Researcher: This site asks a binder to cover exposed tryptophan, leucine and valine side chains while accommodating a histidine and an aspartate close by. Burying the greasy groups is generally rewarding, but polar groups that lose their water need new partners. The protein is a post-transcriptional regulator from Alicyclobacillus, and the binder is a helical minibinder of 78 residues.

The target sequence is: MAVDDPLMHPELQPYADQVRWLCEAKVEEFRLMGYDSIDVDSFWAYVCTRLPRPLSLHRLVDVILSAKPNDYMTYVTLGAFRGDLGMPDDV

The starting design is: STKERLEFVAELKREFREDFGEYVEEVVEEIKKIEDKEEKKEMIEKLSKEVERFFEVLEDLELLLELLEEALEEEEEQ

Predicted complex (target, then binder):
């Protein structure tokens, strides 16, 4: 089952370049705070898990700019535990 | 360029403000329909917290604009 890309949604697609740049800016902010292992693709995945429905520009911008390093690192830590297990759908 | 980034953030700020305004109008109309006073109060408090977050995000966008303006001024001095 594929996760929908919010930037493929017609309401949000006109802002795709701006949103991507905003994510890059936020990632650089985290790096300056000492979180230098942060990855833009991983941060975007985090944003997608926090983005509430229905999709809208204000919700997307809010999630990106309101992201806190501690919350992101918790997301990364939990994802690493699941990825380390490498489990398929049924064990 | 810095000037293009300024235009991106300015446009994003404008669209963010307009989109949130439409959301607030919709939520207010839904709150008016609630007859249970406790539920109505709860939804008003939830909206109030969302408005507080909106202004925090708006401040972040304004700070980003100020930083880009300052960077552009430094480029023009060199």
């Amino acid at each position: 089952m594929a996760v929908d890309d919010p930037l493929m949604h017609p309401e949000l697609q006109p802002y795709a370049d701006q949103v991507r740049w905003l994510c890059e800016a936020k990632v650089e902010e985290f790096r300056l705070m000492g979180y230098d292992s942060i990855d833009v693709d991983s941060f975007w995945a985090y944003v997608c898990t926090r983005l509430p429905r229905p999709l809208s520009l204000h919700r997307l911008v809010d999630v990106i700019l309101s992201a806190k390093p501690n919350d992101y690192m918790t997301y990364v830590t939990l994802g690493a535990f699941r990825g380390d297990l490498g489990m398929p759908d049924d064990v | 360029s810095t000037k293009e980034r300024l235009e991106f953030v300015a446009e994003l700020k404008r669209e963010f403000r307009e989109d949130f305004g439409e959301y607030v109008e919709e939520v207010v109309e839904e709150i008016k329909k609630i007859e249970d006073k406790e539920e109505k109060k709860e939804m008003i408090e939830k909206l109030s917290k969302e408005v507080e977050r909106f202004f925090e995000v708006l401040e972040d966008l304004e700070l980003l604009l100020e930083l880009l303006e300052e960077a552009l001024e430094e480029e023009e001095e060199q």

Modeller: Every structure and binding change here is a computed prediction, with no laboratory measurement behind it. Initially, the binder's first helix runs past target Y15, Q18, W21, L57, H58 and V61, while its second meets target D62 and L65. Each round is compared with the baseline, the best design so far.

Researcher: What do the binder swaps L12A and E15A do?

Modeller: Predicted binding is much stronger, and this becomes the baseline. Both lie in the first helix. Shortening residue 12 keeps target V61 but gives up L57, while residue 15 trades a hydrogen bond to target Y15 for contact with H58. The binder shifts, bringing its F8 against target Y15, V19 and L22. The smaller side chains may allow better seating, though neither swap can take sole credit.

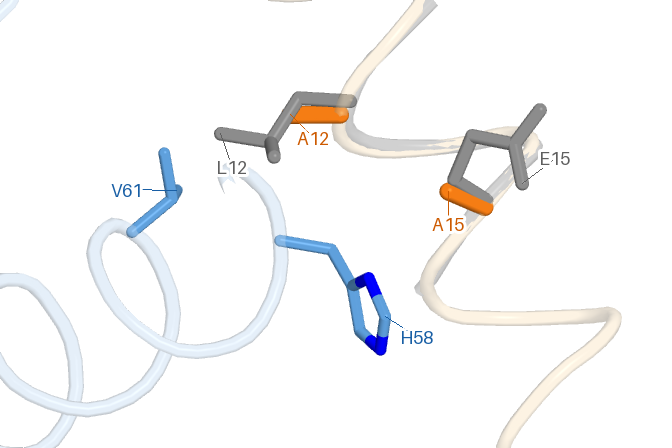
L12A and E15A beside target H58 and V61, with the old binder overlaid on the new pose, old side chains gray, new ones orange and target residues blue. Dashes in these pictures mark polar contacts in a single prediction; a bond that most other predictions lack is treated as absent in the text.

Researcher: What about A12E with L64R?

Modeller: The pair is predicted to be very harmful, and the binder has no reliable placement. Its A12 touches target V61 in the baseline, and its L64, in the second helix, grazes target W21, L22 and L65. Putting charges into these greasy surroundings is probably costly.

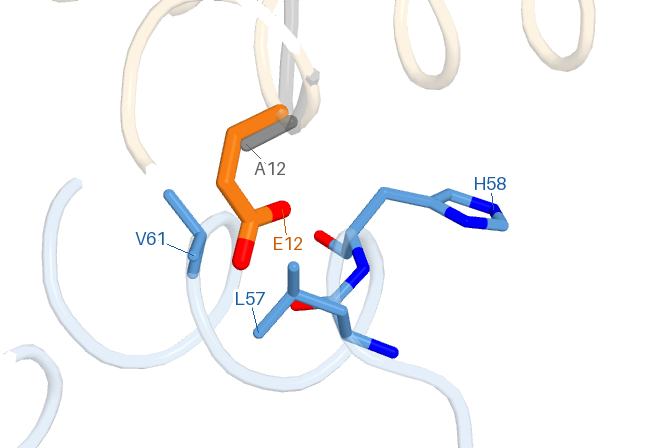
A12E overlaid on the earlier pose, near target L57, H58 and V61.

Researcher: And A12L with D60K?

Modeller: The calculation strongly favors them, so both carry forward. The pose moves again, and the restored leucine meets target Q18 and L22, where alanine met V61. In the second helix, D60 only brushes target L65, but lysine lies against it and hydrogen-bonds to its backbone. Lysine's reach and positive charge may suit this edge near target D62. Leucine's return also shows that a successful design does not require alanine at 12 in these predictions.

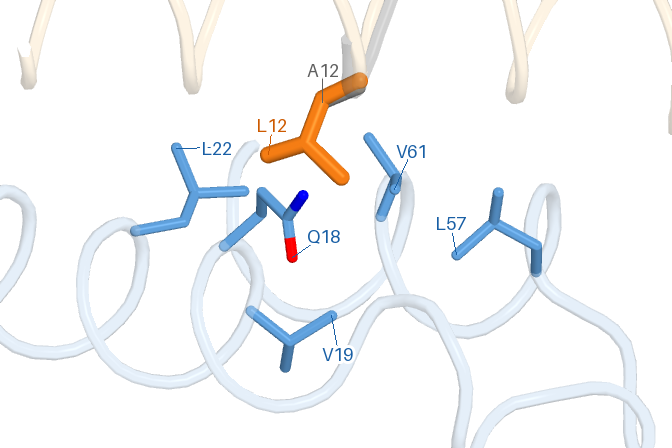
A12L with the old binder overlaid on the new pose, among target Q18, V19, L22, L57 and V61.

Researcher: How do R5A and E66A fare?

Modeller: Predicted binding is stronger, giving a new baseline. Binder residue 5 touches target W21 as either arginine or alanine, and residue 66 has no lasting contact in either form. Binder D19 gains contact with target H58 and is no longer near the like charge of target E11. That relief may help, and alanine suits helices, but the swaps' shares are unresolved.

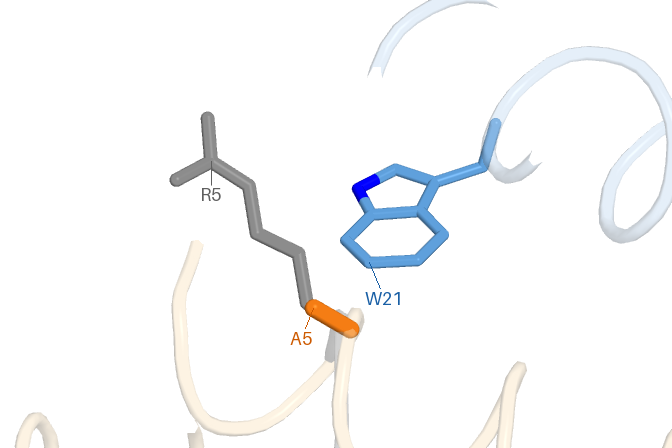
R5A next to target W21.

Researcher: What follows from E22N and E77A?

Modeller: They are predicted to be harmless, with no gain, so the baseline stays. These binder positions, one in each helix, make no persistent target contact before or after, which probably explains why their charges are dispensable.

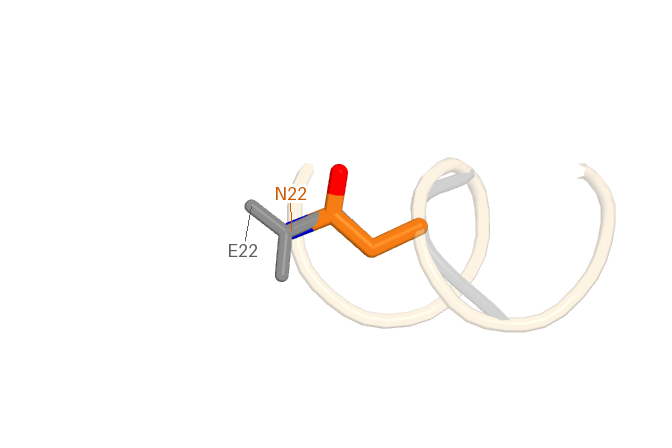
E22N, with no target residue near enough to draw.

Researcher: And L63K with L64M?

Modeller: Predicted binding is about the same, and neither is kept. Binder residue 63 stays off the interface. At 64, methionine preserves leucine's contact with target W21 and adds L22. One flexible hydrocarbon-rich side chain seems to serve about as well as the other.

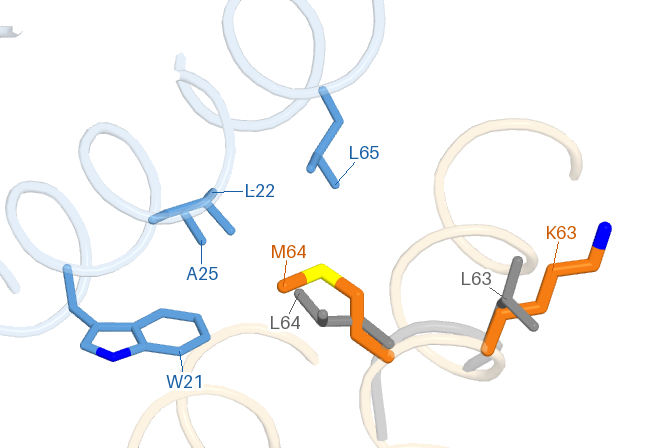
L64M and L63K, with target W21, L22, A25 and L65.

Researcher: What happens with V9S and E30Q?

Modeller: That round is computed to be highly unfavorable. Binder residue 30 is away from the target in both forms. Serine at 9 still touches target W21, but offers a small polar group where valine offers a branched hydrocarbon. Binder L64 slips from that ring toward target A25 and E29. Poorer covering of the tryptophan is a likely cause.

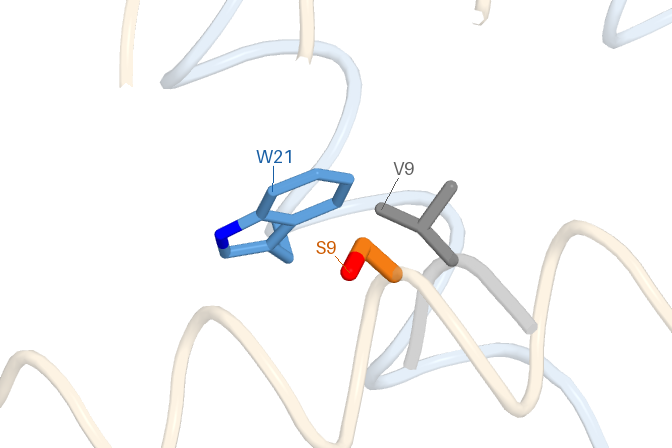
V9S beside target W21.

Researcher: What about A10I with L64M?

Modeller: The calculation is essentially indifferent, so the baseline holds. Binder residue 10 has no regular target partner, even as isoleucine. M64 again reaches target L22 as well as W21, and again the extra contact brings no evident benefit.

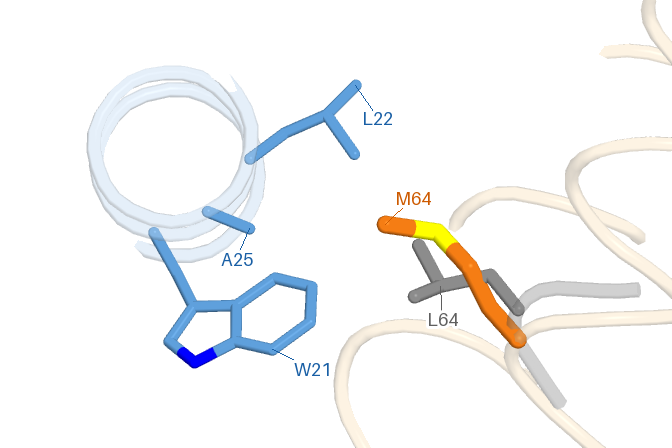
L64M near target W21, L22 and A25.

Researcher: How does E11L with L61F compare?

Modeller: Predicted binding is weaker. Binder residue 11 leaves target Y15 for Q18. In the second helix, phenylalanine at 61 keeps target L65 and adds V61, while binder F8 loses target D17. The bulkier ring may disturb the fit, or the lost tyrosine contact may matter.

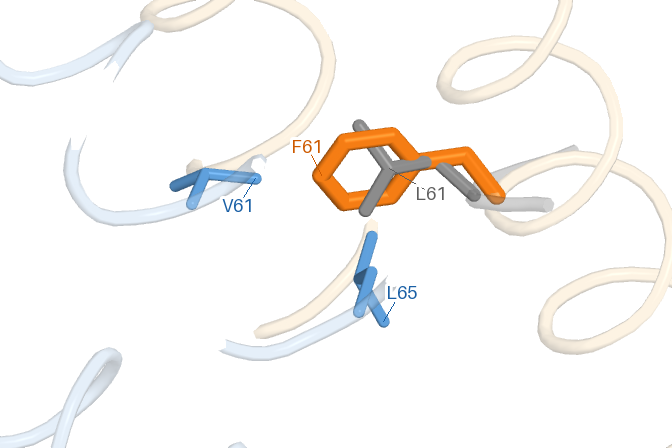
L61F against target V61 and L65.

Researcher: And F8R with E11S?

Modeller: These are disfavored by the calculation. Binder F8 spans target D17, Q18 and W21, whereas arginine keeps only the latter two, forming no salt bridge with the aspartate. Serine at 11 hydrogen-bonds to target Q18 but abandons Y15, and binder D19 loses some contact with target H58. The new hydrogen bond apparently cannot make up for the lost fit.

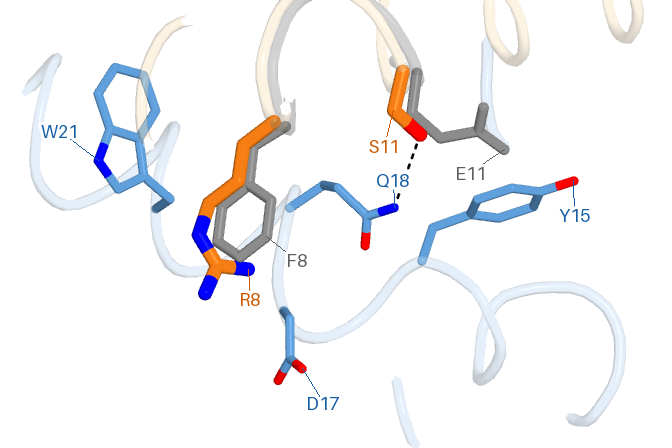
F8R and E11S among target Y15, D17, Q18 and W21.

Researcher: What do V57S and L68A do?

Modeller: They make predicted binding much weaker. Binder V57 rests against target D62 and L65, while serine only hydrogen-bonds to D62. Alanine at 68 no longer reaches target W21, and binder L64 loses that ring too. The second helix thus gives up hydrophobic cover at two places, a plausible reason for the drop.

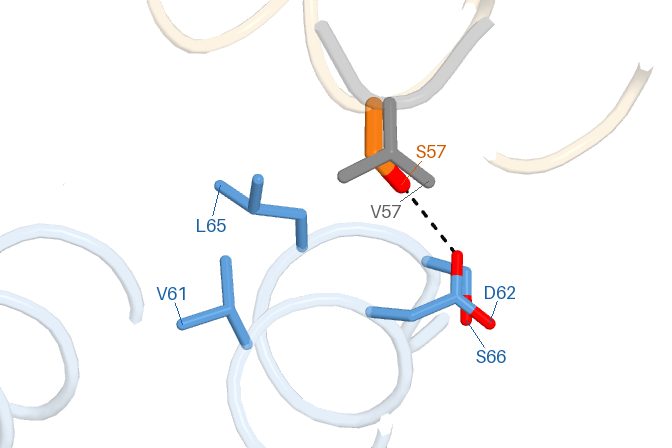
V57S with target V61, D62, L65 and S66.

Researcher: What about D19F with V57K?

Modeller: The combination is strongly disfavored, and no dependable complex emerges. In the baseline, binder D19 hydrogen-bonds to the backbone of target L57 and H58 and to the histidine itself. Phenylalanine's ring cannot replace those bonds, and lysine at 57 brings a charge to target L65, albeit near D62. Either could be responsible.

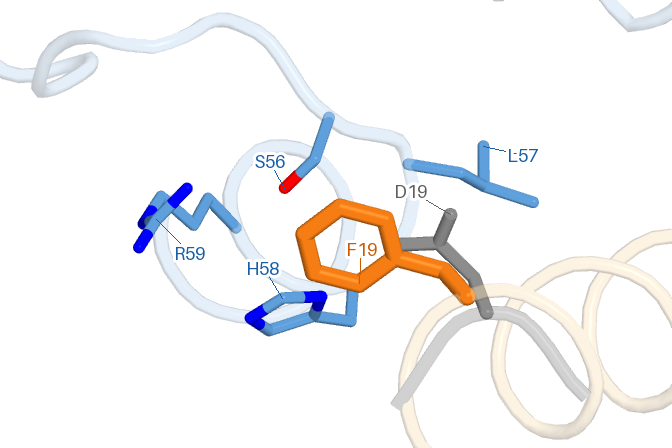
D19F overlaid on the earlier pose, beside target S56, L57, H58 and R59.

Researcher: And F20K with R53L?

Modeller: A large loss in binding is predicted, with the binder's position left uncertain. In the baseline, its F20 leans against target H58, and its R53, in the second helix, forms a salt bridge with target D62. The swaps remove an aromatic neighbor of the histidine and the aspartate's charge partner, and both losses may count.

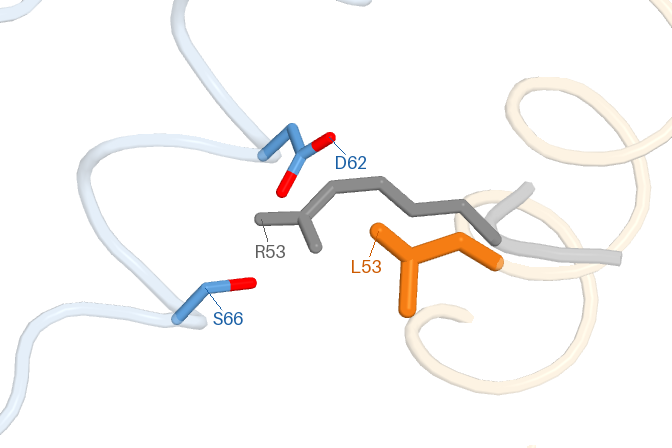
R53L overlaid on the earlier pose, near target D62 and S66.

Researcher: How do A5V and R53M turn out?

Modeller: They are computed to be very unfavorable, again without a trustworthy pose. Methionine is long but uncharged, so it cannot preserve the salt bridge to target D62. Two setbacks involving binder R53 suggest that the bridge matters, although branched valine at 5 could also fit poorly beside target W21.

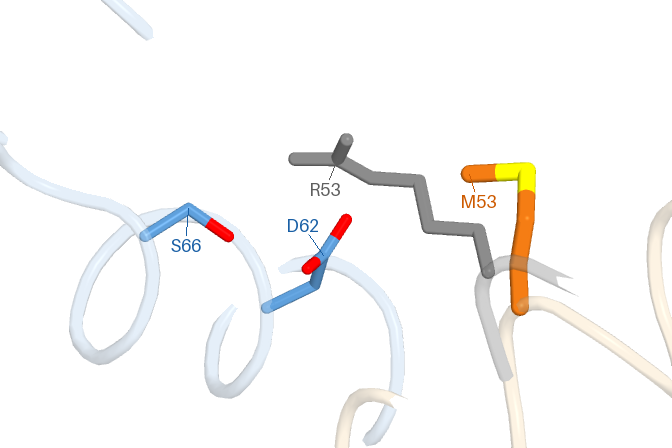
R53M near target D62 and S66.

Researcher: What about D19L with F20Y?

Modeller: Predicted binding is far weaker, and the placement is unresolved. Leucine roughly matches the shape of binder D19 but cannot accept its hydrogen bonds from target L57 and H58. Tyrosine keeps a ring at 20, adding a hydroxyl. I suspect the lost aspartate most, though it is never changed alone.

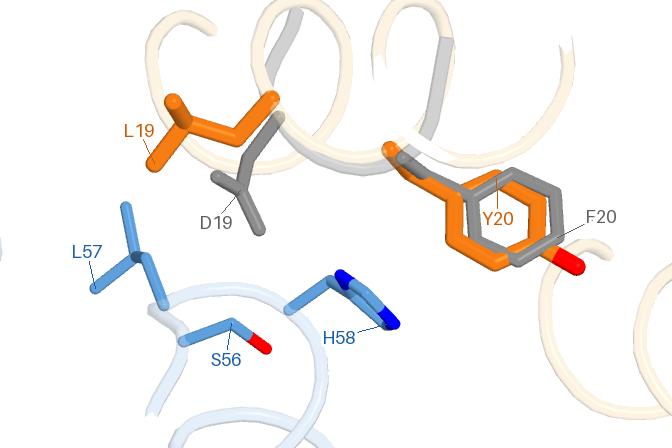
D19L and F20Y overlaid on the earlier pose, with target S56, L57 and H58.

Researcher: And V9A with E11R?

Modeller: This pair is predicted to be very harmful. Alanine at binder position 9 still meets target W21 with less surface, and arginine at 11 leaves target Y15 and merely skims Q18. Binder K60 gains a hydrogen bond to target S66, while binder L64 reaches target A25, as it does with V9S. That echo suggests valine's bulk helps seat the helices.

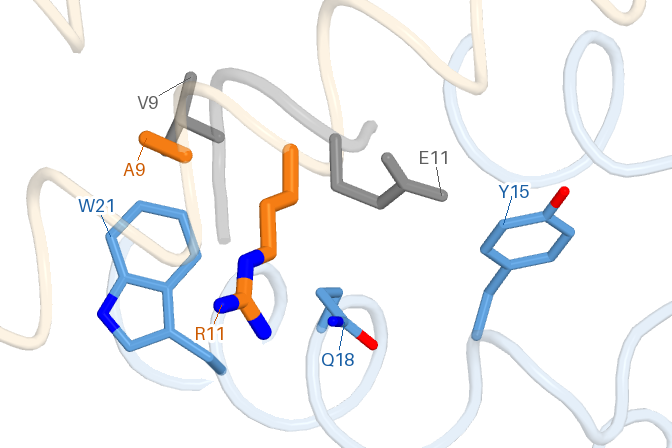
E11R and V9A near target Y15, Q18 and W21.

Researcher: Which design comes out best overall?

Modeller: The baseline from round four, which differs from the start by R5A, E15A, D60K and E66A. Its interface is modelled with confidence, and its predicted binding is much stronger than the start's.

Its sequence is: STKEALEFVAELKRAFREDFGEYVEEVVEEIKKIEDKEEKKEMIEKLSKEVERFFEVLEKLELLLALLEEALEEEEEQ

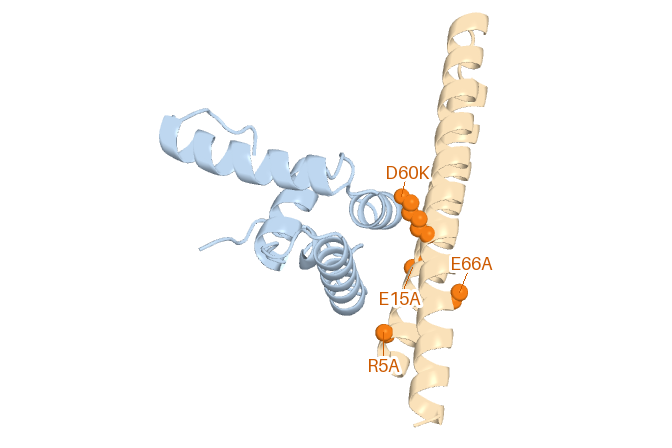
The final complex, with the target pale blue, the binder pale orange and side chains that differ from the start as orange spheres.

Researcher: So what does this target want from a binder?

Modeller: The predictions favor hydrophobic cover held in place by polar anchors, though paired swaps make each assignment an inference. Target W21 is surrounded by binder A5, F8, V9, L64 and L68, with methionine tolerated at 64. Binder L12 covers target L22, and binder E11 and a small A15 sit by target Y15. Target L65 takes nonpolar V57 and L61 from the binder, along with the long side chain of K60.

The apparent anchors are binder D19, accepting hydrogen bonds at target L57 and H58, and binder R53, pairing with target D62. Aromatic binder residues F16, F20 and Y23 flank that histidine. The calculation disfavors designs that make either anchor greasy, shrink binder positions 9, 57 or 68, or put charges into the hydrophobic patch. Changes away from the interface, at binder positions 10, 22, 63 and 77, are predicted to matter little.